The starting design is a 68-residue minibinder that rests its third helix, the preceding loop and part of its second helix against a diguanylate cyclase from Burkholderiaceae, possibly a single domain of that protein. All structures here are computed, and every verdict on binding is a prediction from scoring a modelled interface, not a measurement.

Starting design: QPLTRAEIERIADEAIAKHPELLEGLSGEKRRRVRRRLEDRIAARGWMAGPEFVKALLKVIAKDVRAQ

Target: MNRAHFFKLADKEVERSKRSGKPLSFVMIDADHFKRVNDTAGHQAGDKVLTQIVLEARRSLRSIDVIARLGGEEFCLMLPATAADGAMLIAERIRATIEALRIETEAGQLAGTVSLGCASLTNEIASVQELLAVADKALYTAKETGRNRVEG

This is the structural model for those sequences.
């Protein structure tokens, strides 16, 4: 899913969740050391890593959950009807699955990790942009404290 | 397309000038910490550096610095 489509769906889902009182969570995901992967193993290998991140993330998601690529190595999940503790569990499952992944490429077998930051709808965090900013802060903390981590 | 240093600084300046209430009560040192972190996040998230997102970043960072 592309960025523009994600924001359109996210705006609707935030408003729906606010009216119904149901929980809603976002998870931002960055591939750790992705520039290094491209630099040492080539862009084709980097593209395979990004593809595997999406495939493994989808294995942990429900049909109502959304995954979107927002940047070069940056992804966001939107998790309807999911509170903060549920988002942390889903994010940790994705992190662990990707940590265990071995990716066959023309440059040989690659391994990698992701860092994840979670944010959940509250009375004070009530827009798409606010959810993204909180998830970004959590992701920044994950990267600053060692990468290969979930923060929420 | 990456943002230049000048663009990052301008975006941070505009956000702070537009939303001075978000920094209310912070010491000069805490205000400088907020500014530095805001610039770092704008640089990292350049594709999202529109006014609504930058305001949201400023709010989150200011709240975090205020609690320290």

The binder's Arg45 forms salt bridges with the target's Asp30, Glu74 and Asp136, flanked by binder residues Arg41 and Trp47. The third helix lies along the target helix spanning Gln129 to Lys137. Each design alters the binder and is compared with the best so far, called the parent sequence.

E52G/K63R is predicted to impair binding. Gly52 retains little of the glutamate's packing against the target's Gln129, and Arg63, although still positive, loses the salt bridge to the target's Glu124. Either loss could matter, as could glycine's tendency to destabilize helices.

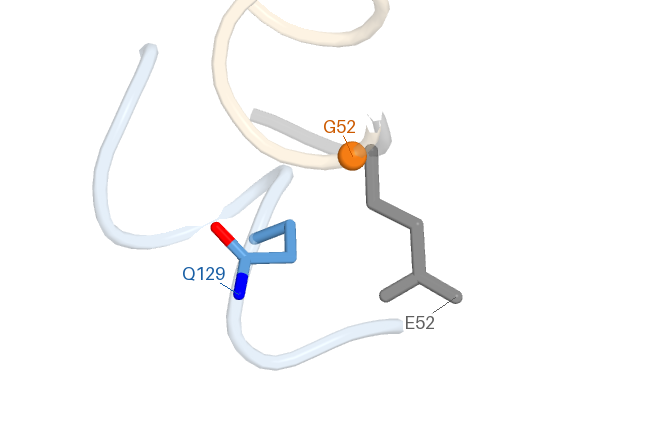
E52G beside the target's Gln129, with the old side chain gray, the new orange and target residues blue. Each close-up shows one of several predicted models, with close polar atoms joined by dashes; the text follows the consensus of the predictions, so the two can differ.

K59L/V60E comes out far behind in the prediction, with no reliable placement on the target. Leucine cannot reproduce Lys59's salt bridge to the target's Glu130. Glutamate brings a charge where Val60 nestles against the target's Ala133, Val134 and Lys137, probably a costly place to bury one.

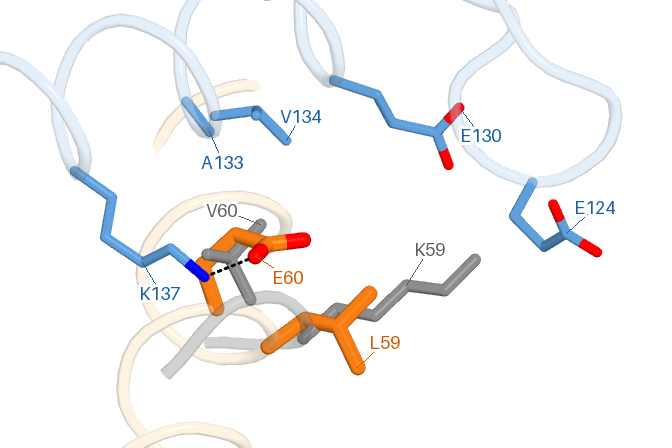
V60E and K59L with the target's Glu130, Ala133, Val134 and Lys137.

R37E/L57I leaves predicted affinity about level. Arg37 only grazes the target's Lys137, whereas Glu37 forms a salt bridge with it and lies against Tyr140. Ile57 keeps the contact with the target's Ala133 and adds Lys137. These additions bring no net gain, and the changes are not kept.

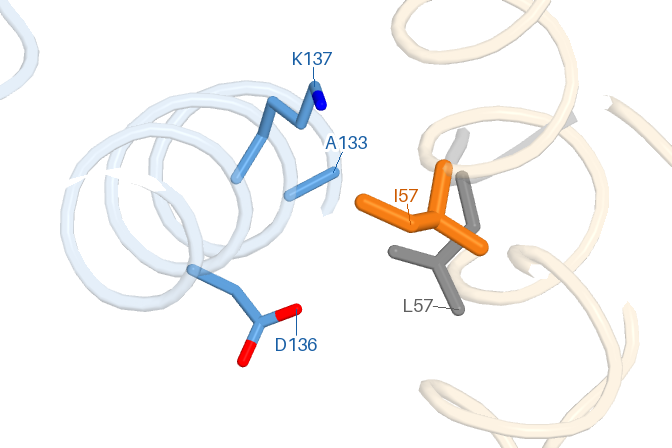
L57I near the target's Ala133, Asp136 and Lys137.

With F53Y/A56V, predicted affinity falls sharply and the binder's position becomes uncertain. In the parent sequence, Phe53 covers the target's Gln129, Leu132 and Ala133, while Ala56 sits against Glu130. An added hydroxyl or a branched side chain may crowd this close approach of helices.

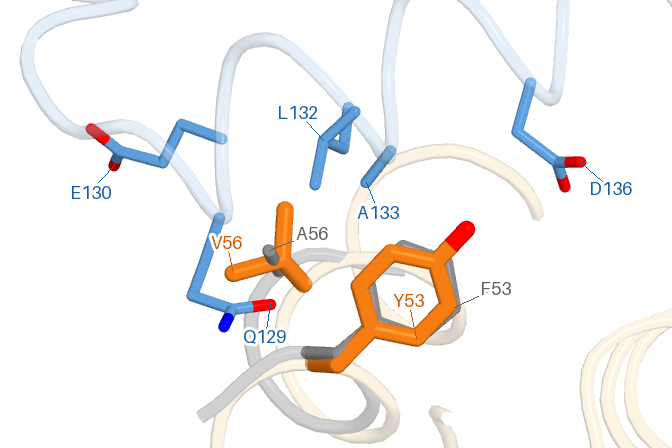
F53Y and A56V facing the target's Gln129, Glu130, Leu132 and Ala133.

R37P/L57Y is inferior by the score. Tyr57 extends beyond the target's Ala133 to Asp136 and Lys137, while Pro37 makes no lasting contact. Proline lacks the backbone NH that a helix needs, so strain in the second helix could outweigh the wider packing.

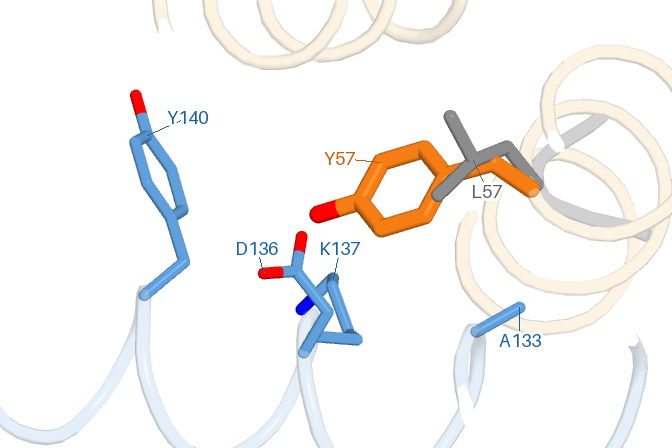
L57Y with the target's Ala133, Asp136, Lys137 and Tyr140.

For R41G/R45F, the modelled interaction gets much weaker, and no dependable complex emerges. Both arginines pair with the target's Asp136; Arg41 also leans on Tyr140, and Arg45 reaches Asp30 and Glu74. Neither replacement is charged, which presumably leaves this acidic patch without partners.

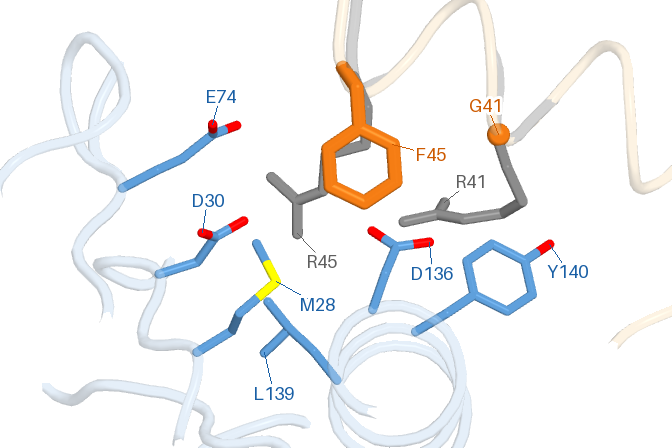
R45F and R41G, overlaid on the parent's pose, near the target's Asp30, Glu74, Asp136 and Tyr140.

A56H/K63Q is far inferior by the score and yields no trustworthy binding arrangement. Histidine needs much more room than Ala56 occupies beside the target's Glu130, and neutral glutamine cannot replace Lys63's salt bridge to Glu124. The two effects cannot be separated here.

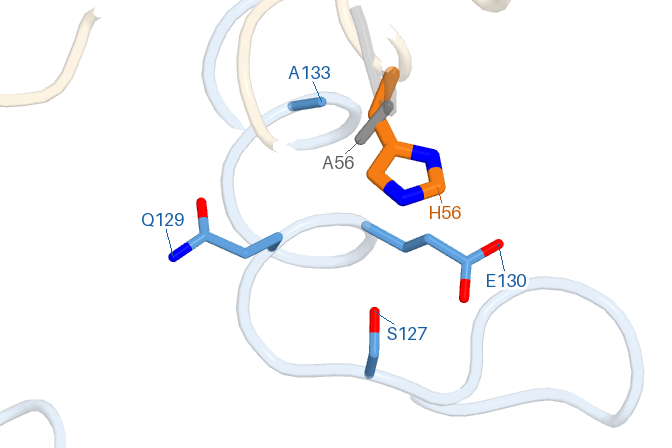
A56H near the target's Gln129, Glu130 and Ala133.

A56V/L57V is predicted to impair binding severely, again without a settled position. The original residues lie against the target's Glu130 and Ala133, respectively. Adjacent valines, which branch close to the backbone, may destabilize the helix as well as alter its fit. Both designs containing Val56 fare badly, though neither tests it alone.

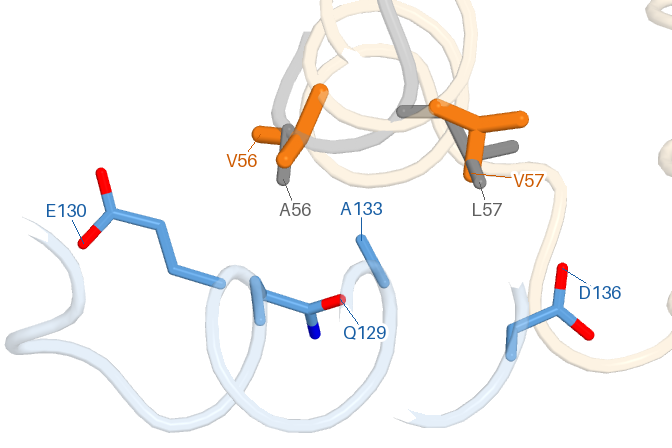
A56V and L57V opposite the target's Glu130 and Ala133.

Predicted affinity falls with W47K/L57M. Trp47 lies against the target's Arg3 and Leu70 and hydrogen-bonds to Arg3 and Glu74; lysine maintains none of this. Met57 only brushes the target's Ala133 and Asp136, and the binder's Met48 shifts from Leu132 to Leu70. Losing the broad indole ring is the likelier cause.

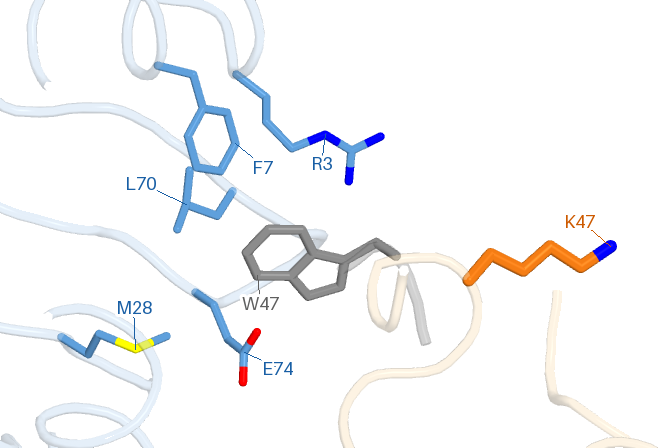
W47K among the target's Arg3, Phe7, Leu70 and Glu74.

E52K/V65I comes out ahead in the prediction and becomes the parent sequence. Lys52 lies against the target's Gln129 as glutamate did, and neither valine nor isoleucine at position 65 engages the target consistently. The contacts do not explain the gain.

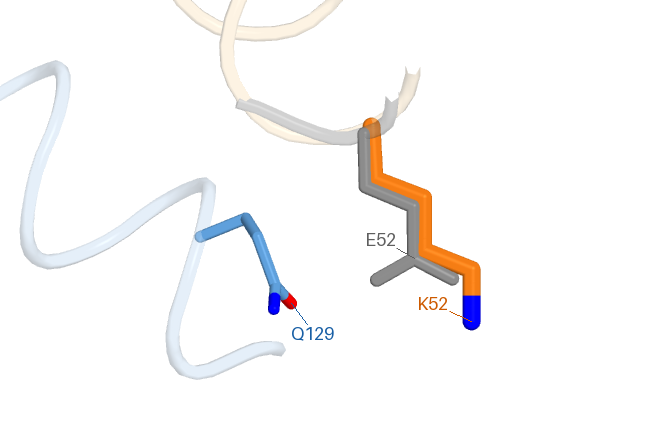
E52K beside the target's Gln129.

A56E/K59W makes the modelled interaction much weaker. Glu56 still touches the target's Gln129 and Glu130, but sets a negative charge beside the latter, probably causing repulsion. Trp59 trades lysine's now marginal contact with Glu130 for an equally faint one with Val134. The binder's Arg45 and Trp47 also lose packing on the target's Met28 and Phe7, respectively.

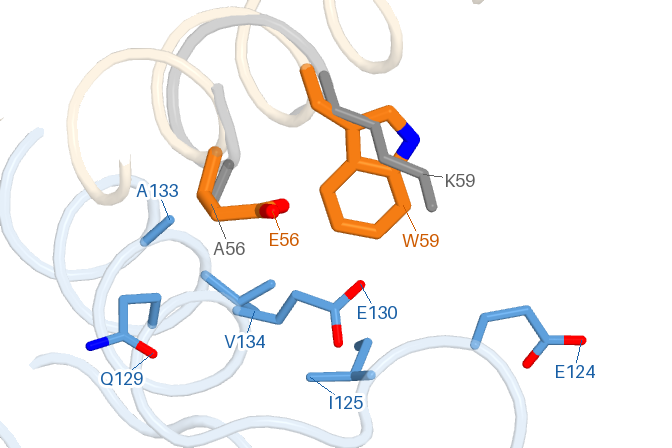
A56E and K59W with the target's Gln129, Glu130 and Val134.

F53M/A56M comes out behind in the prediction. Met53 keeps the target's Leu132 and Ala133 and adds Gln129, while Met56 meets the same Gln129 and Glu130 as alanine. Packing rearranges in the binder's loop, where Arg45 no longer lies against the target's Asp136. Extra bulk at position 56 may displace the helix.

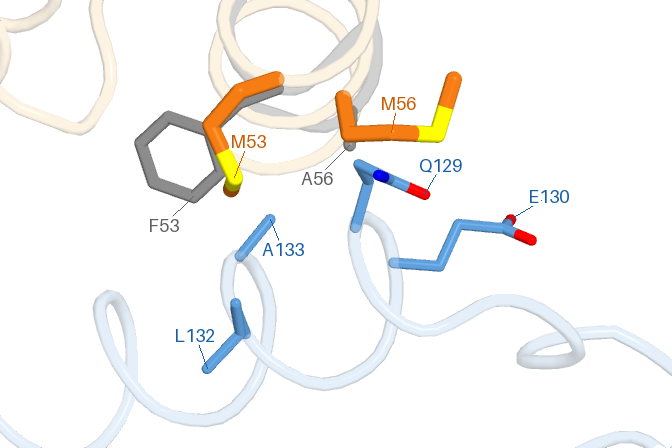
F53M and A56M against the target's Gln129, Glu130, Leu132 and Ala133.

G46Q/K52E is superior by the score and is carried forward. Position 52 returns to glutamate, still against the target's Gln129, so a positive charge there is evidently unnecessary. Gln46, like glycine, has no persistent target contact. It might steady the loop between Arg45 and Trp47, but the contacts offer no explanation.

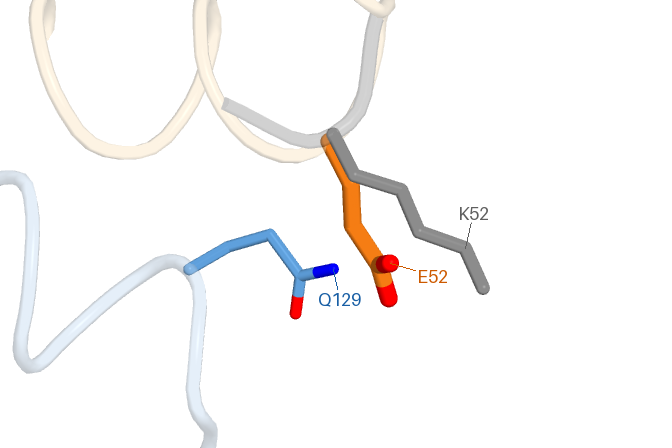
K52E next to the target's Gln129.

R45F/L57M lowers predicted affinity steeply. Phe45 preserves packing on the target's Met28 and Asp136 but forfeits the salt bridges to Asp30, Glu74 and Asp136. The binder's Arg41 picks up Glu74 while leaving Tyr140, and Trp47 loses its hydrogen bond to Glu74. Since Met57 keeps leucine's contacts, the missing charge is the probable cause.

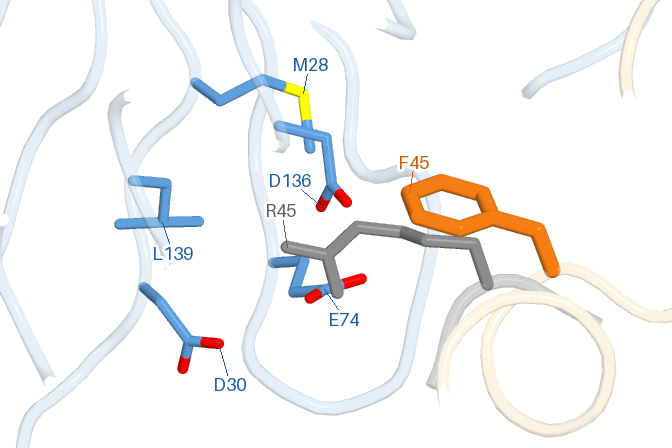
R45F among the target's Met28, Asp30, Glu74 and Asp136.

E52A/F53W is about even by the score and is not retained. Ala52 still touches the target's Gln129. Trp53 keeps Leu132 and spreads to Phe7, Val128 and Gln129, but gives up Ala133. The site appears to accommodate a larger ring without rewarding it, at least alongside Ala52.

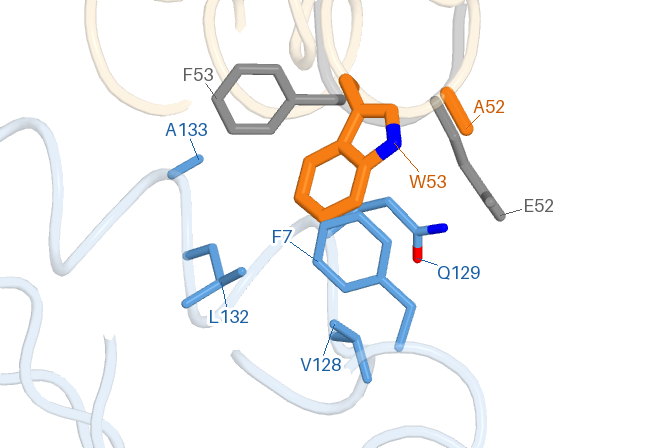
F53W and E52A with the target's Phe7, Val128, Gln129, Leu132 and Ala133.

R37K/F53M is predicted to improve binding and becomes the parent sequence. Lys37 gives up arginine's contact with the target's Tyr140, while flexible Met53 adds Gln129 to Leu132 and Ala133. The binder's Trp47 now reaches Leu132 and Met48 moves to Asp136, although Arg45 comes near the target's like-charged Lys143. Neither change is isolated, but the result suggests that Met56 was the liability when paired with Met53 earlier.

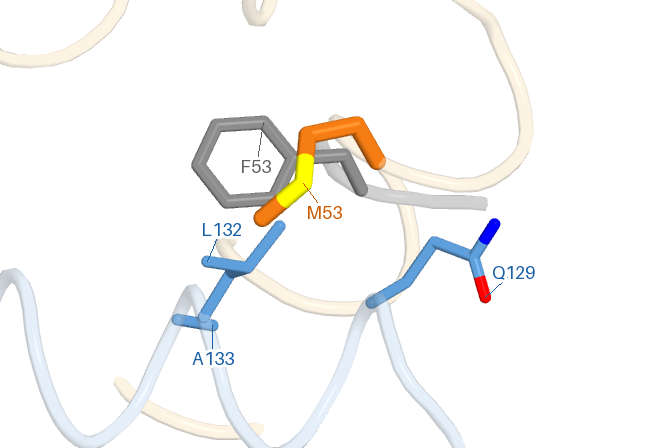
F53M against the target's Gln129, Leu132 and Ala133.

With R41N/W47V, the modelled interaction weakens greatly and no convincing placement remains. Asparagine cannot supply Arg41's salt bridge to the target's Asp136. Valine is probably too small to span the target's Arg3, Phe7, Leu70 and Leu132, and its side chain cannot hydrogen-bond to Glu74.

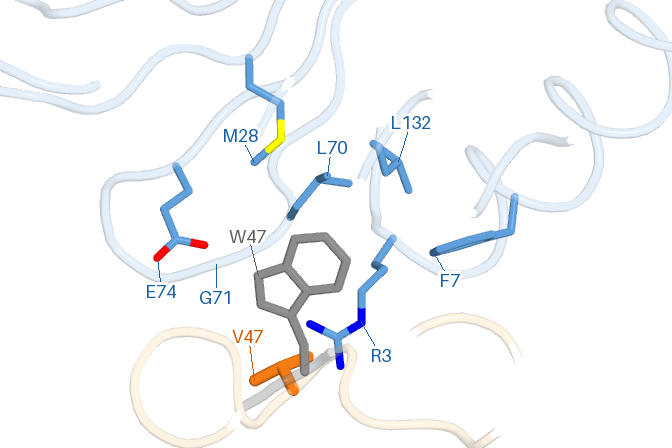
W47V, overlaid on the parent's pose, with the target's Arg3, Phe7, Leu70, Glu74 and Leu132.

The best design overall carries R37K/G46Q/F53M/V65I relative to the start. It comes out far ahead of the starting design in the prediction and has a confidently modelled interface, although of its new residues only Met53 is in steady contact with the target.

Final design: QPLTRAEIERIADEAIAKHPELLEGLSGEKRRRVRRKLEDRIAARQWMAGPEMVKALLKVIAKDIRAQ

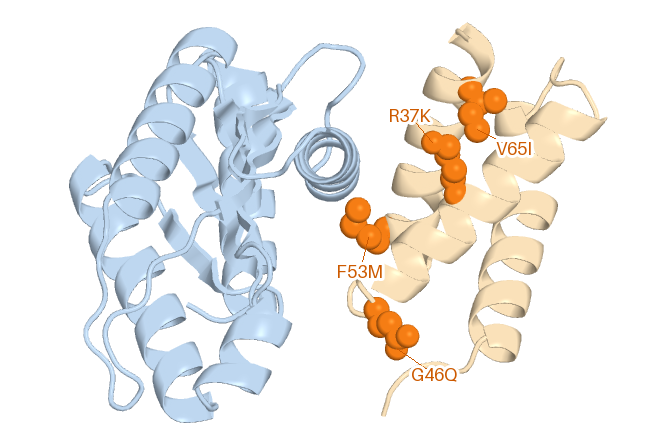
The final complex, with the target pale blue, the binder pale orange and side chains that differ from the start as orange spheres.

Because changes came in pairs, preferences at single positions remain inferences. The predictions favor arginines at binder positions 41 and 45, facing the target's acidic patch of Asp30, Glu74 and Asp136, and tryptophan at 47, combining nonpolar packing with a hydrogen bond to Glu74. Every design replacing one of these scores worse.

Along the third helix, they favor a hydrophobic residue at 53 over the target's Leu132 and Ala133, with methionine in the best design, a small alanine at 56, leucine or perhaps isoleucine at 57, and a compact nonpolar valine at 60. The best design also keeps Lys59 paired with the target's Glu130 and Asp64, never varied, with Lys137. Position 52 tolerates glutamate, lysine or alanine. The predictions argue against neutralizing the key arginines, bulk or negative charge at 56, a charge at 60, and glycine or proline within the helices, and they do not reliably reward extra contacts alone.